A nanobody against a bacterial MmcQ/YjbR family protein

An arginine on a helix near the start of the target chain is the landmark of this site, with leucines, a tryptophan and more arginines around it. The target is a bacterial DNA-binding protein of the MmcQ/YjbR family, and the binder is a 126-residue nanobody. Every structure and outcome here is computed, and none has been checked by experiment.

Target sequence: MRSPIARLRRLCLSLPGAWEKVSHGEPTFWTGRKMFASFANAANHHGAGRHAVWCKATPVTQDLLLARSPARYFRPPYVGASGWIGIYLDSDPDWDEVAERLVHAHELAATKKRR

Starting nanobody: QVQLQESGGGLVMTGGSLRLSCAVSGRTLSLYAIAWFRQAPGKEREFVSGMFWLGGNTYSADSVKDRFTISRDKTKNTVYLQMNSLKPEDTAVYYCAADRGDSPVINTDVSAYDYWGQGTQVTVSS

Co-folded model of the target and the binder:
């Protein structure tokens, strides 16, 4: 079984203009000057002992996903107030679903926010 | 768990164009890189061009990067190789291959690819 961070890295860096840097000890993924995803290590005090990815979304999408799949999705600290979602990556997640969320996160970050 | 089938090969004159297709089927395609390789008579199989299925970032060998373009259509589950300005040196059997690795860059080594199509012949005549 491949590690979650290796799979996450392949998915994120496959996206147009995507690049990576370490921020606060964790890999983060960017397009231009906007972050669209951040890895959350299981050993990190922000996690519940589970590997996860935080990715950009909208408050509507956040509410929907948390209501429908609370075992998989959560509201991450700090950026959760801005509509980001957390996705647990342990227990062999559906990587096609994770990929869909990352594509949307990247699209949001690549688009200049209107008021 | 991925199956690949190439089509679109044939005979073409020097300077002509040809588009190869690779039909892809399987689960969890998002984790895959898809690449074209080619093998001329008496030579080793060599990398031509590859792309990540999900985001579509590509990488092509220097010998073809100005003439060949890889692309994909997610709705048809198909990867394409558009070959322009063909030369006799491009004559080969072209193979589609899939890599479900964890490298963030396109692998150019034959050994990285676990799944292969049957190949399609491209012949460029003078």
């Amino acid at each position: 079984m491949r590690s979650p961070i290796a799979r996450l890295r392949r998915l994120c860096l496959s996206l147009p203009g995507a690049w990576e840097k370490v921020s606060h000890g964790e890999p983060t993924f960017w397009t231009g000057r906007k972050m669209f995803a951040s890895f959350a290590n299981a050993a990190n005090h922000h996690g519940a002992g589970r590997h996860a990815v935080w990715c950009k979304a909208t408050p509507v999408t956040q509410d929907l996903l948390l209501a429908r799949s609370p075992a998989r999705y959560f509201r991450p600290p700090y950026v959760g107030a801005s509509g980001w979602i957390g996705i647990y990556l342990d227990s062999d997640p559906d990587w096609d679903e994770v990929a869909e969320r990352l594509v949307h996160a990247h699209e949001l970050a690549a688009t200049k926010k209107r008021r | 768990q991925v199956q690949l089938q190439e089509s679109g090969g044939g005979l073409v004159m020097t300077g002509g164009s040809l588009r190869l297709s690779c039909a892809v089927s399987g689960r969890t395609l998002s984790l895959y890189a898809i690449a074209w390789f080619r093998q001329a008579p008496g030579k080793e199989r060599e990398f031509v061009s590859g792309m990540f299925w999900l985001g579509g970032n590509t990488y092509s060998a220097d010998s073809v990067k100005d003439r060949f373009t890889i692309s994909r259509d997610k709705t048809k589950n198909t990867v394409y190789l558009q070959m322009n300005s063909l030369k006799p040196e491009d004559t080969a059997v072209y193979y589609c291959a899939a890599d479900r690795g964890d490298s963030p860059v396109i692998n150019t080594d034959v050994s990285a690819y676990d799944y292969w199509g049957q190949g399609t012949q491209v012949t460029v005549s003078s």

Numbering runs sequentially along each chain and follows no antibody scheme. The landmark is target Arg10, which initially meets all three binding loops: CDR1 through Leu31, CDR2 through Phe52, and CDR3 through Asp99 and its neighbours. Each trial makes substitutions in the incumbent, the best nanobody so far, and is judged against it.

Q: A quick check on arginine in place of Leu29 and glutamate in place of Asp99: gain, loss or wash?

A: A large predicted loss, with no reliable binding arrangement. Leu29 only grazes target Asp96, whereas Asp99 forms a salt bridge with target Arg10. Glutamate keeps the charge but may reach too far, though either substitution could be responsible.

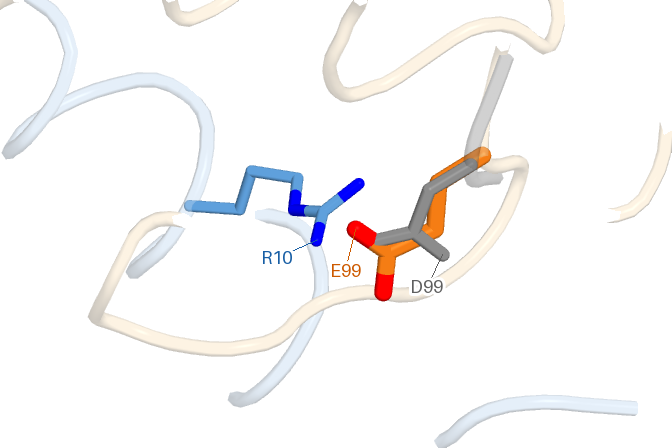
Glutamate in place of Asp99, overlaid on the incumbent's pose near target Arg10, with the old side chain gray, the new one orange and the target blue. Each close-up shows one of several predicted models, with close polar atoms joined by dashes; only those that persist from model to model count as bonds in the text.

Q: Evaluate serine in place of Asn107: better binder, worse or equivalent?

A: Equivalent, by prediction, so the incumbent stays. Asparagine merely brushes target Arg10 and serine makes no lasting contact, suggesting little is at stake here.

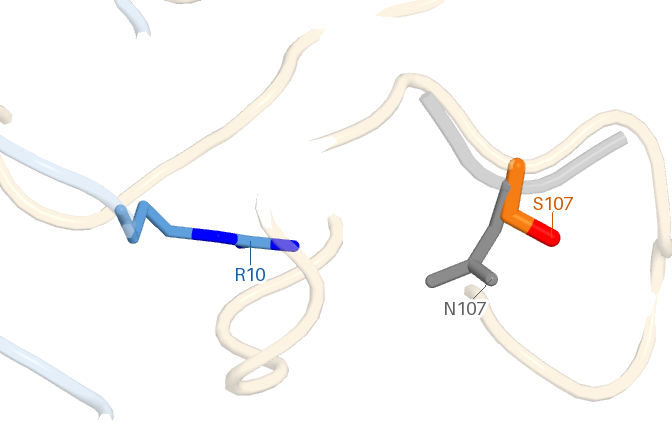
Serine in place of Asn107, with target Arg10.

Q: Is the variant with tyrosine in place of Thr28, valine in place of Ser30 and serine in place of Asn107 a poorer binder?

A: No, it is predicted to bind better and becomes the incumbent. Where threonine hardly reaches the target, Tyr28 lies against target Asp94, Trp95 and Asp96 and hydrogen-bonds to the backbone of Pro93. Val30 trades serine's hydrogen bond to target Asp96 for nonpolar contact with target Leu11 and Ala99.

Binder Asn57 loses its backbone-to-backbone bond with target Ser14. Since Ser107 alone is neutral, the added CDR1 packing probably explains the gain, but its two substitutions cannot be separated.

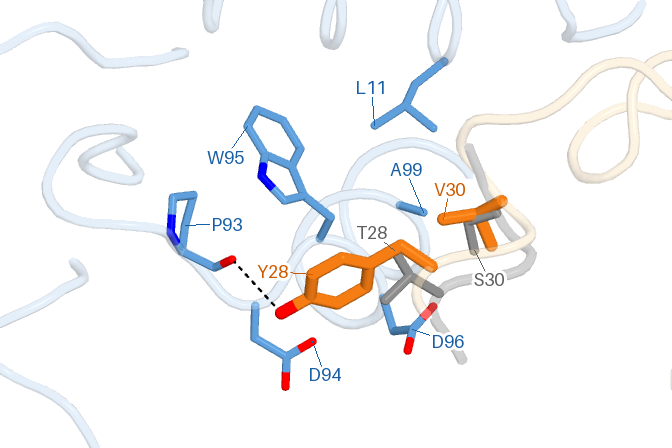
Tyrosine in place of Thr28 and valine in place of Ser30, with target Leu11, Pro93, Trp95, Asp96 and Ala99.

Q: With asparagine in place of Asp114, which way does binding move?

A: Upward in the prediction, and this variant takes over as incumbent. Aspartate skims target Arg2, asparagine has no stable contact, and binder Gly55 and Asn57 lose hydrogen bonds around target Leu13 and Ser14. The contacts do not explain the gain.

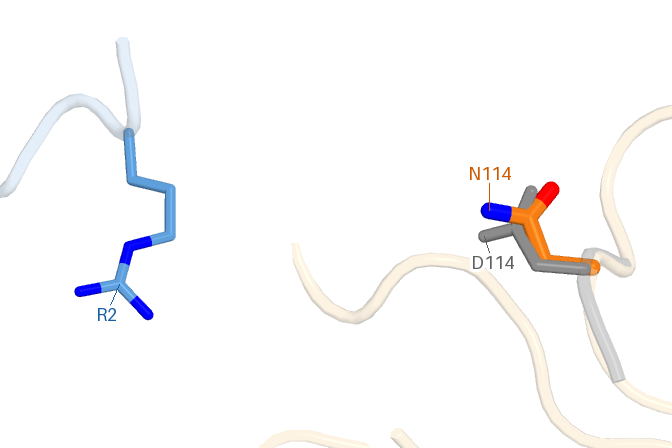
Asparagine in place of Asp114, with target Arg2.

Q: With isoleucine in place of Leu31, would the nanobody hold on more firmly?

A: No, the predicted hold is far weaker, and no dependable pose emerges. Leu31 nestles against target Arg7, Leu11 and Trp95 while hydrogen-bonding through the backbone with Arg10. Isoleucine is equally greasy but branches nearer the backbone, so shape appears to matter.

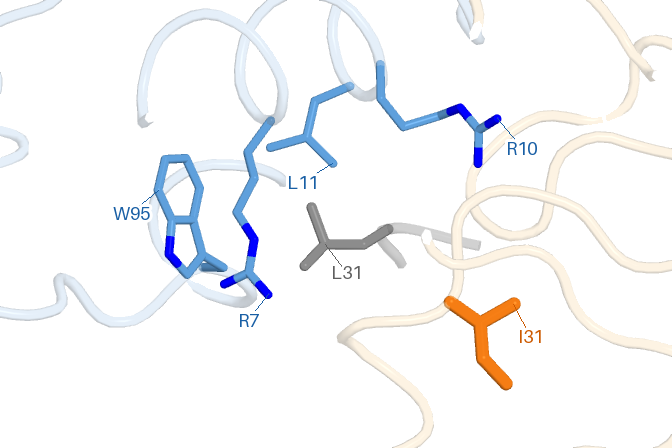
Isoleucine in place of Leu31, overlaid on the incumbent's pose, with target Arg7, Arg10, Leu11 and Trp95.

Q: Serine in place of Phe52 and arginine in place of Asp99: gain, loss or wash?

A: A heavy predicted loss, with the placement left uncertain. Phe52 rests on target Arg10 and Ser14, and Asp99 pairs with that arginine's charge. Serine removes the ring while arginine sets positive against positive, and either could be enough.

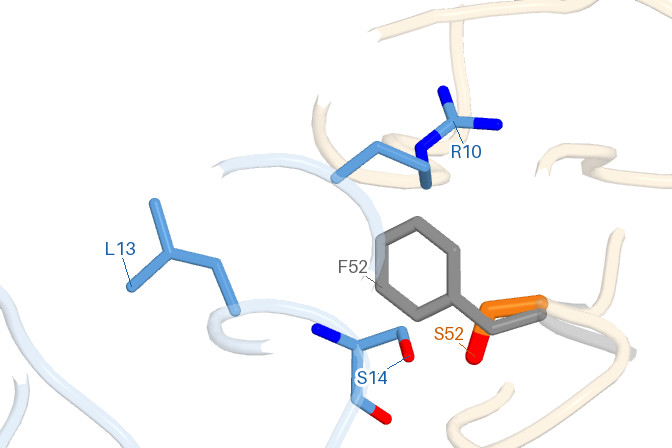
Serine in place of Phe52, overlaid on the incumbent's pose, with target Arg10, Leu13 and Ser14.

Q: How do alanine in place of Arg100 and glutamine in place of Thr108 rate: better, worse or equivalent?

A: Better, as modelled, and both enter the incumbent. Arg100 has no settled contact by this stage, while Ala100 makes a backbone hydrogen bond with target Arg2. Neither residue at 108 engages the target steadily. Binder Asp99 and Gly101 regain backbone bonds with target Arg10 as Ser103 loses its own, and Gly55 bonds to the backbone of target Ser14.

Shedding a positive charge beside an arginine-rich surface may help CDR3 settle, although the credit belongs to the pair.

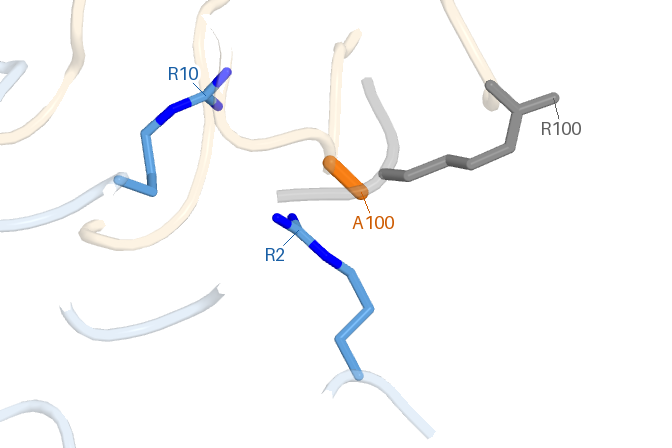
Alanine in place of Arg100, with target Arg2 and Arg10.

Q: Does tryptophan in place of Asp99 make a poorer binder?

A: Yes, a far poorer one by prediction, with no trustworthy pose. Aspartate holds target Arg10 by both a salt bridge and a backbone bond, and tryptophan is bulky and uncharged. Taken with the glutamate and arginine variants, this suggests a need for a short, acidic side chain.

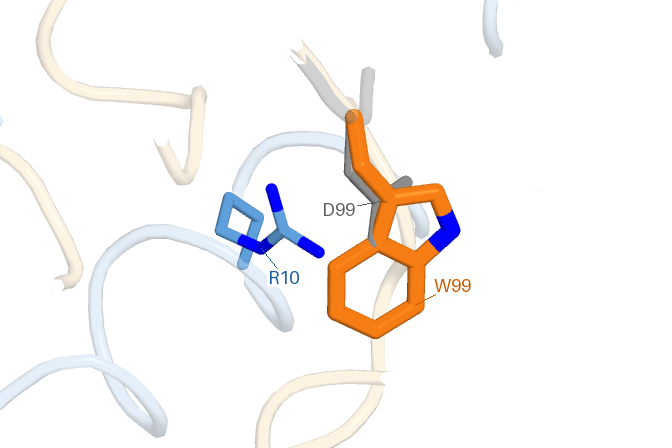
Tryptophan in place of Asp99, overlaid on the incumbent's pose, with target Arg10.

Q: In which direction, if any, does glutamine in place of Asp102 shift binding?

A: Predicted binding goes down. In the incumbent, Asp102 leans on target Ala6 and Arg9, forming a salt bridge and a backbone bond with the latter. Glutamine still touches Ala6 and hydrogen-bonds to Arg9, but that seems an incomplete replacement for the charge pair.

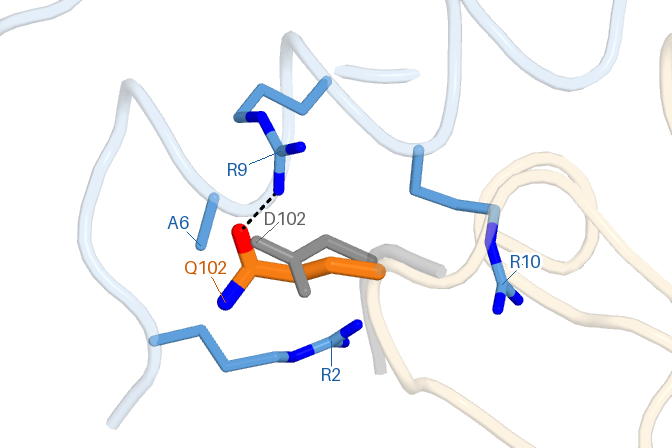
Glutamine in place of Asp102, with target Arg2, Ala6, Arg9 and Arg10.

Q: Would valine in place of Tyr28, arginine in place of Tyr32 and glutamate in place of Asp99 tighten the grip?

A: No, the computed grip is much looser and the pose unresolved. Valine lacks the ring and hydroxyl that tyrosine offers target Pro93 through Asp96. Tyr32 lightly touches target Arg10, so arginine there could repel it, and Glu99 lengthens the salt-bridging side chain. The blame cannot be divided.

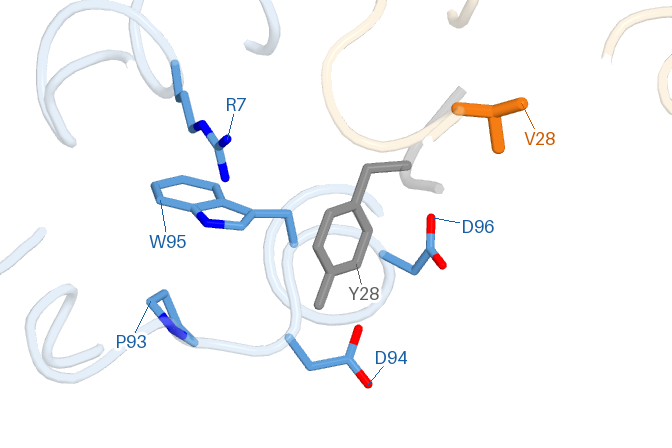
Valine in place of Tyr28, overlaid on the incumbent's pose, with target Arg7 and Pro93 through Asp96.

Q: Gain, loss or wash for threonine in place of Tyr28 and aspartate in place of Leu54?

A: A steep predicted loss, without a credible pose. Leu54 sits in a nonpolar patch of target Leu11, Leu15, Ala99 and Val103, where burying a charge should be costly. Tyrosine's contacts around target Trp95 are also at stake, so both substitutions are suspects.

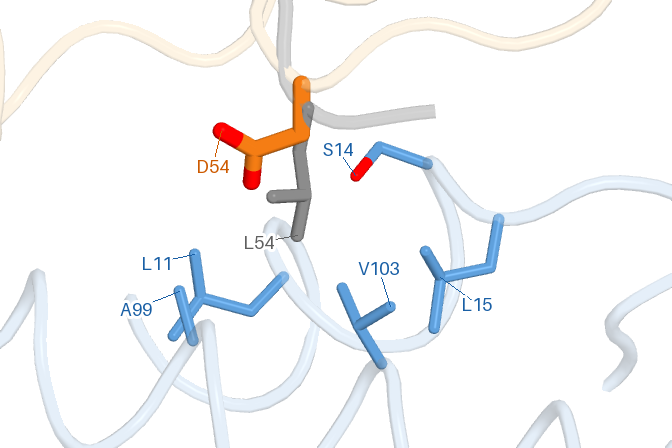
Aspartate in place of Leu54, overlaid on the incumbent's pose, with target Leu11, Ser14, Leu15, Ala99 and Val103.

Q: Evaluate asparagine in place of Tyr28 with threonine in place of Pro104: better, worse or equivalent?

A: Much worse, the prediction says. Asn28 only skims target Trp95 and Asp96 and drops the bond to Pro93. Thr104 keeps proline's contact with target Leu13 and adds Arg9, but binder Asp102 loses its salt bridge to that arginine. Binder Val30 and Leu31 pick up contact with target Trp95, apparently too little to compensate.

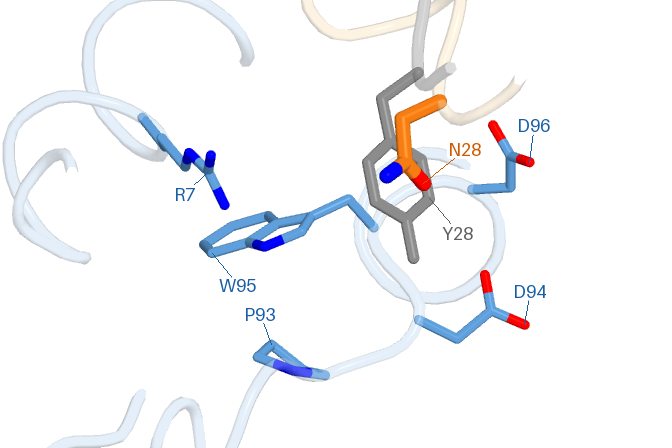
Asparagine in place of Tyr28, with target Arg7 and Pro93 through Asp96.

Q: Is the variant with tryptophan in place of Leu54 and glutamate in place of Gly101 a poorer binder?

A: Yes, it is predicted to be far poorer and has no firm placement. Tryptophan may overfill leucine's spot among target Leu11, Leu15, Ala99 and Val103. Gly101 makes backbone bonds with target Arg2 and Arg10, a close approach that any side chain might obstruct. Neither explanation is tested alone.

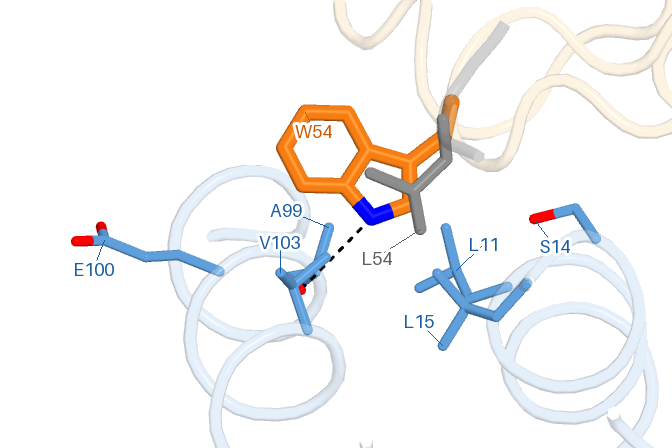
Tryptophan in place of Leu54, overlaid on the incumbent's pose, with target Leu11, Leu15, Ala99, Glu100 and Val103.

Q: Which way does binding go with threonine in place of Tyr28 and glutamate in place of Ala100?

A: Sharply downward in the model. Glu100 keeps the backbone bond with target Arg2 and adds a salt bridge to target Arg7. However, Thr28 scarcely meets target Trp95 and Asp96, and binder Asp102 loses its bridge to target Arg9. The new charge pair seems unable to offset those losses.

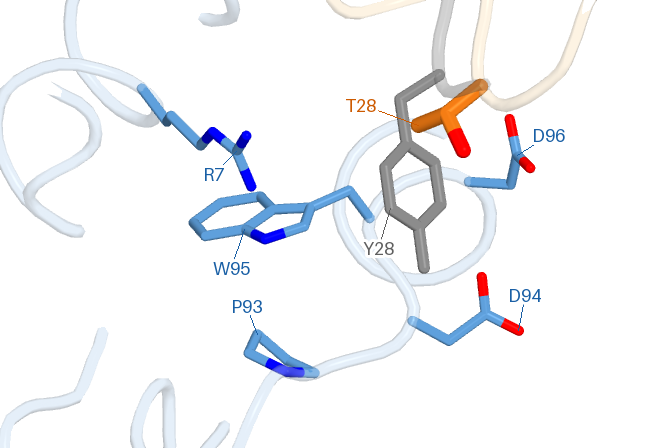
Threonine in place of Tyr28, with target Arg7 and Pro93 through Asp96.

Q: Would the nanobody cling more firmly with tyrosine in place of Leu31 and leucine in place of Gly101?

A: No, far less firmly by prediction, and its position is uncertain. Leu31 fits against target Arg7 and Leu11, and Gly101 runs close by target Arg2 and Arg10. Both substitutions add bulk, so crowding at either spot is plausible.

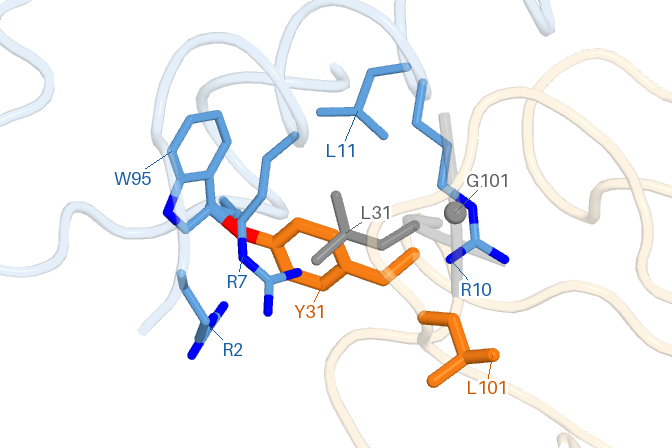
Tyrosine in place of Leu31 and leucine in place of Gly101, with target Arg2, Arg7, Arg10, Leu11 and Trp95.

Q: A quick check on isoleucine in place of Leu31, serine in place of Ala33 and proline in place of Asn57: gain, loss or wash?

A: A large computed loss, with no convincing pose. Ala33 just grazes target Arg10, as Asn57 does target Ser14, Leu15 and Pro16. Ile31 is highly unfavorable alone in an earlier trial and may suffice to explain this.

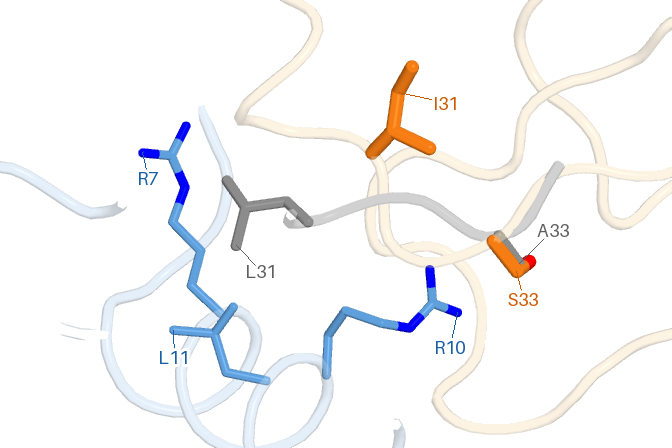
Isoleucine in place of Leu31 and serine in place of Ala33, overlaid on the incumbent's pose, with target Arg7, Arg10 and Leu11.

Q: Is the binder better, worse or equivalent with aspartate in place of Leu31, leucine in place of Asp102 and tyrosine in place of Ser103?

A: Far worse, as predicted. Asp31 gains a salt bridge to target Arg7 but gives up leucine's packing there and on target Leu11. Leu102 forfeits the bridge to target Arg9. Tyr103 adds a backbone bond with target Arg10, which serine only brushes, yet binder Phe52 slips off that arginine. The new polar contacts appear to be a poor trade.

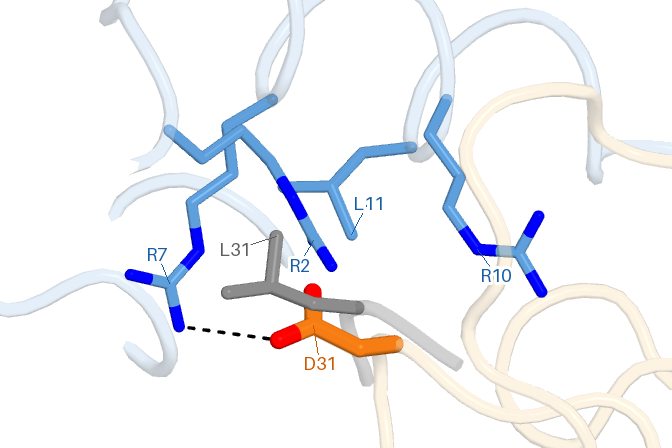
Aspartate in place of Leu31, with target Arg2, Arg7, Arg10 and Leu11.

Q: Do glutamine in place of Phe52, histidine in place of Asn57 and tryptophan in place of Ala100 give a poorer binder?

A: Yes, a much poorer one in the calculation, with no reliable pose. Glutamine removes the ring lying on target Arg10 and Ser14, and tryptophan may disturb the backbone bond with target Arg2. Asn57 has only glancing contact to lose, but no single cause is isolated.

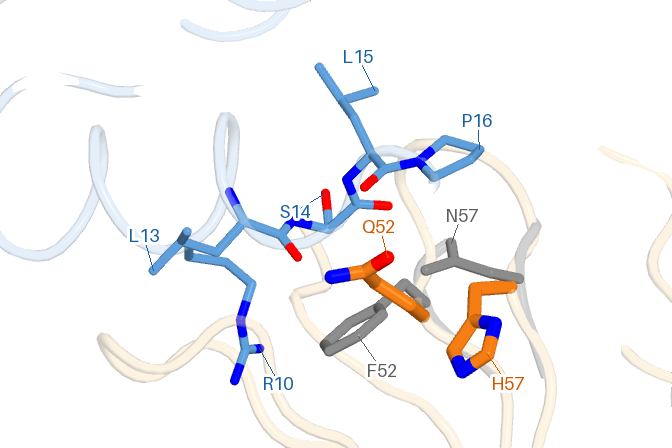
Glutamine in place of Phe52 and histidine in place of Asn57, overlaid on the incumbent's pose, with target Arg10 and Leu13 through Pro16.

The best design overall carries Tyr28, Val30, Ala100, Ser107, Gln108 and Asn114. It is predicted to bind far better than the starting nanobody, and its interface is modelled with confidence.

Final nanobody: QVQLQESGGGLVMTGGSLRLSCAVSGRYLVLYAIAWFRQAPGKEREFVSGMFWLGGNTYSADSVKDRFTISRDKTKNTVYLQMNSLKPEDTAVYYCAADAGDSPVISQDVSAYNYWGQGTQVTVSS

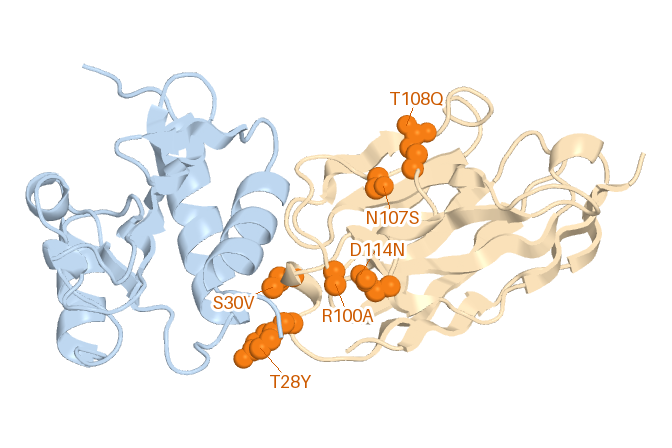
The final complex, with the target pale blue, the binder pale orange and the side chains that differ from the start as orange spheres.

The predictions favor short acidic side chains facing the target's arginines: binder Asp99 for Arg10 and binder Asp102 for Arg9. They also favor well-fitted nonpolar packing, with Leu31 against target Arg7 and Leu11, and Val30 and Leu54 on the patch around target Leu11 and Ala99. Single substitutions support positions 31, 99 and 102, while the other preferences are inferred from combinations.

The favored design puts aromatic rings at binder positions 28 and 52, tyrosine along target Pro93 through Asp96 and phenylalanine over target Arg10 and Ser14. Small residues at 55, 100 and 101 allow backbone hydrogen bonds, and Pro104 covers target Leu13. The predictions argue against shrinking those rings, reshaping or charging the leucines, crowding Gly101, or giving up established packing and salt bridges for a new charge pair.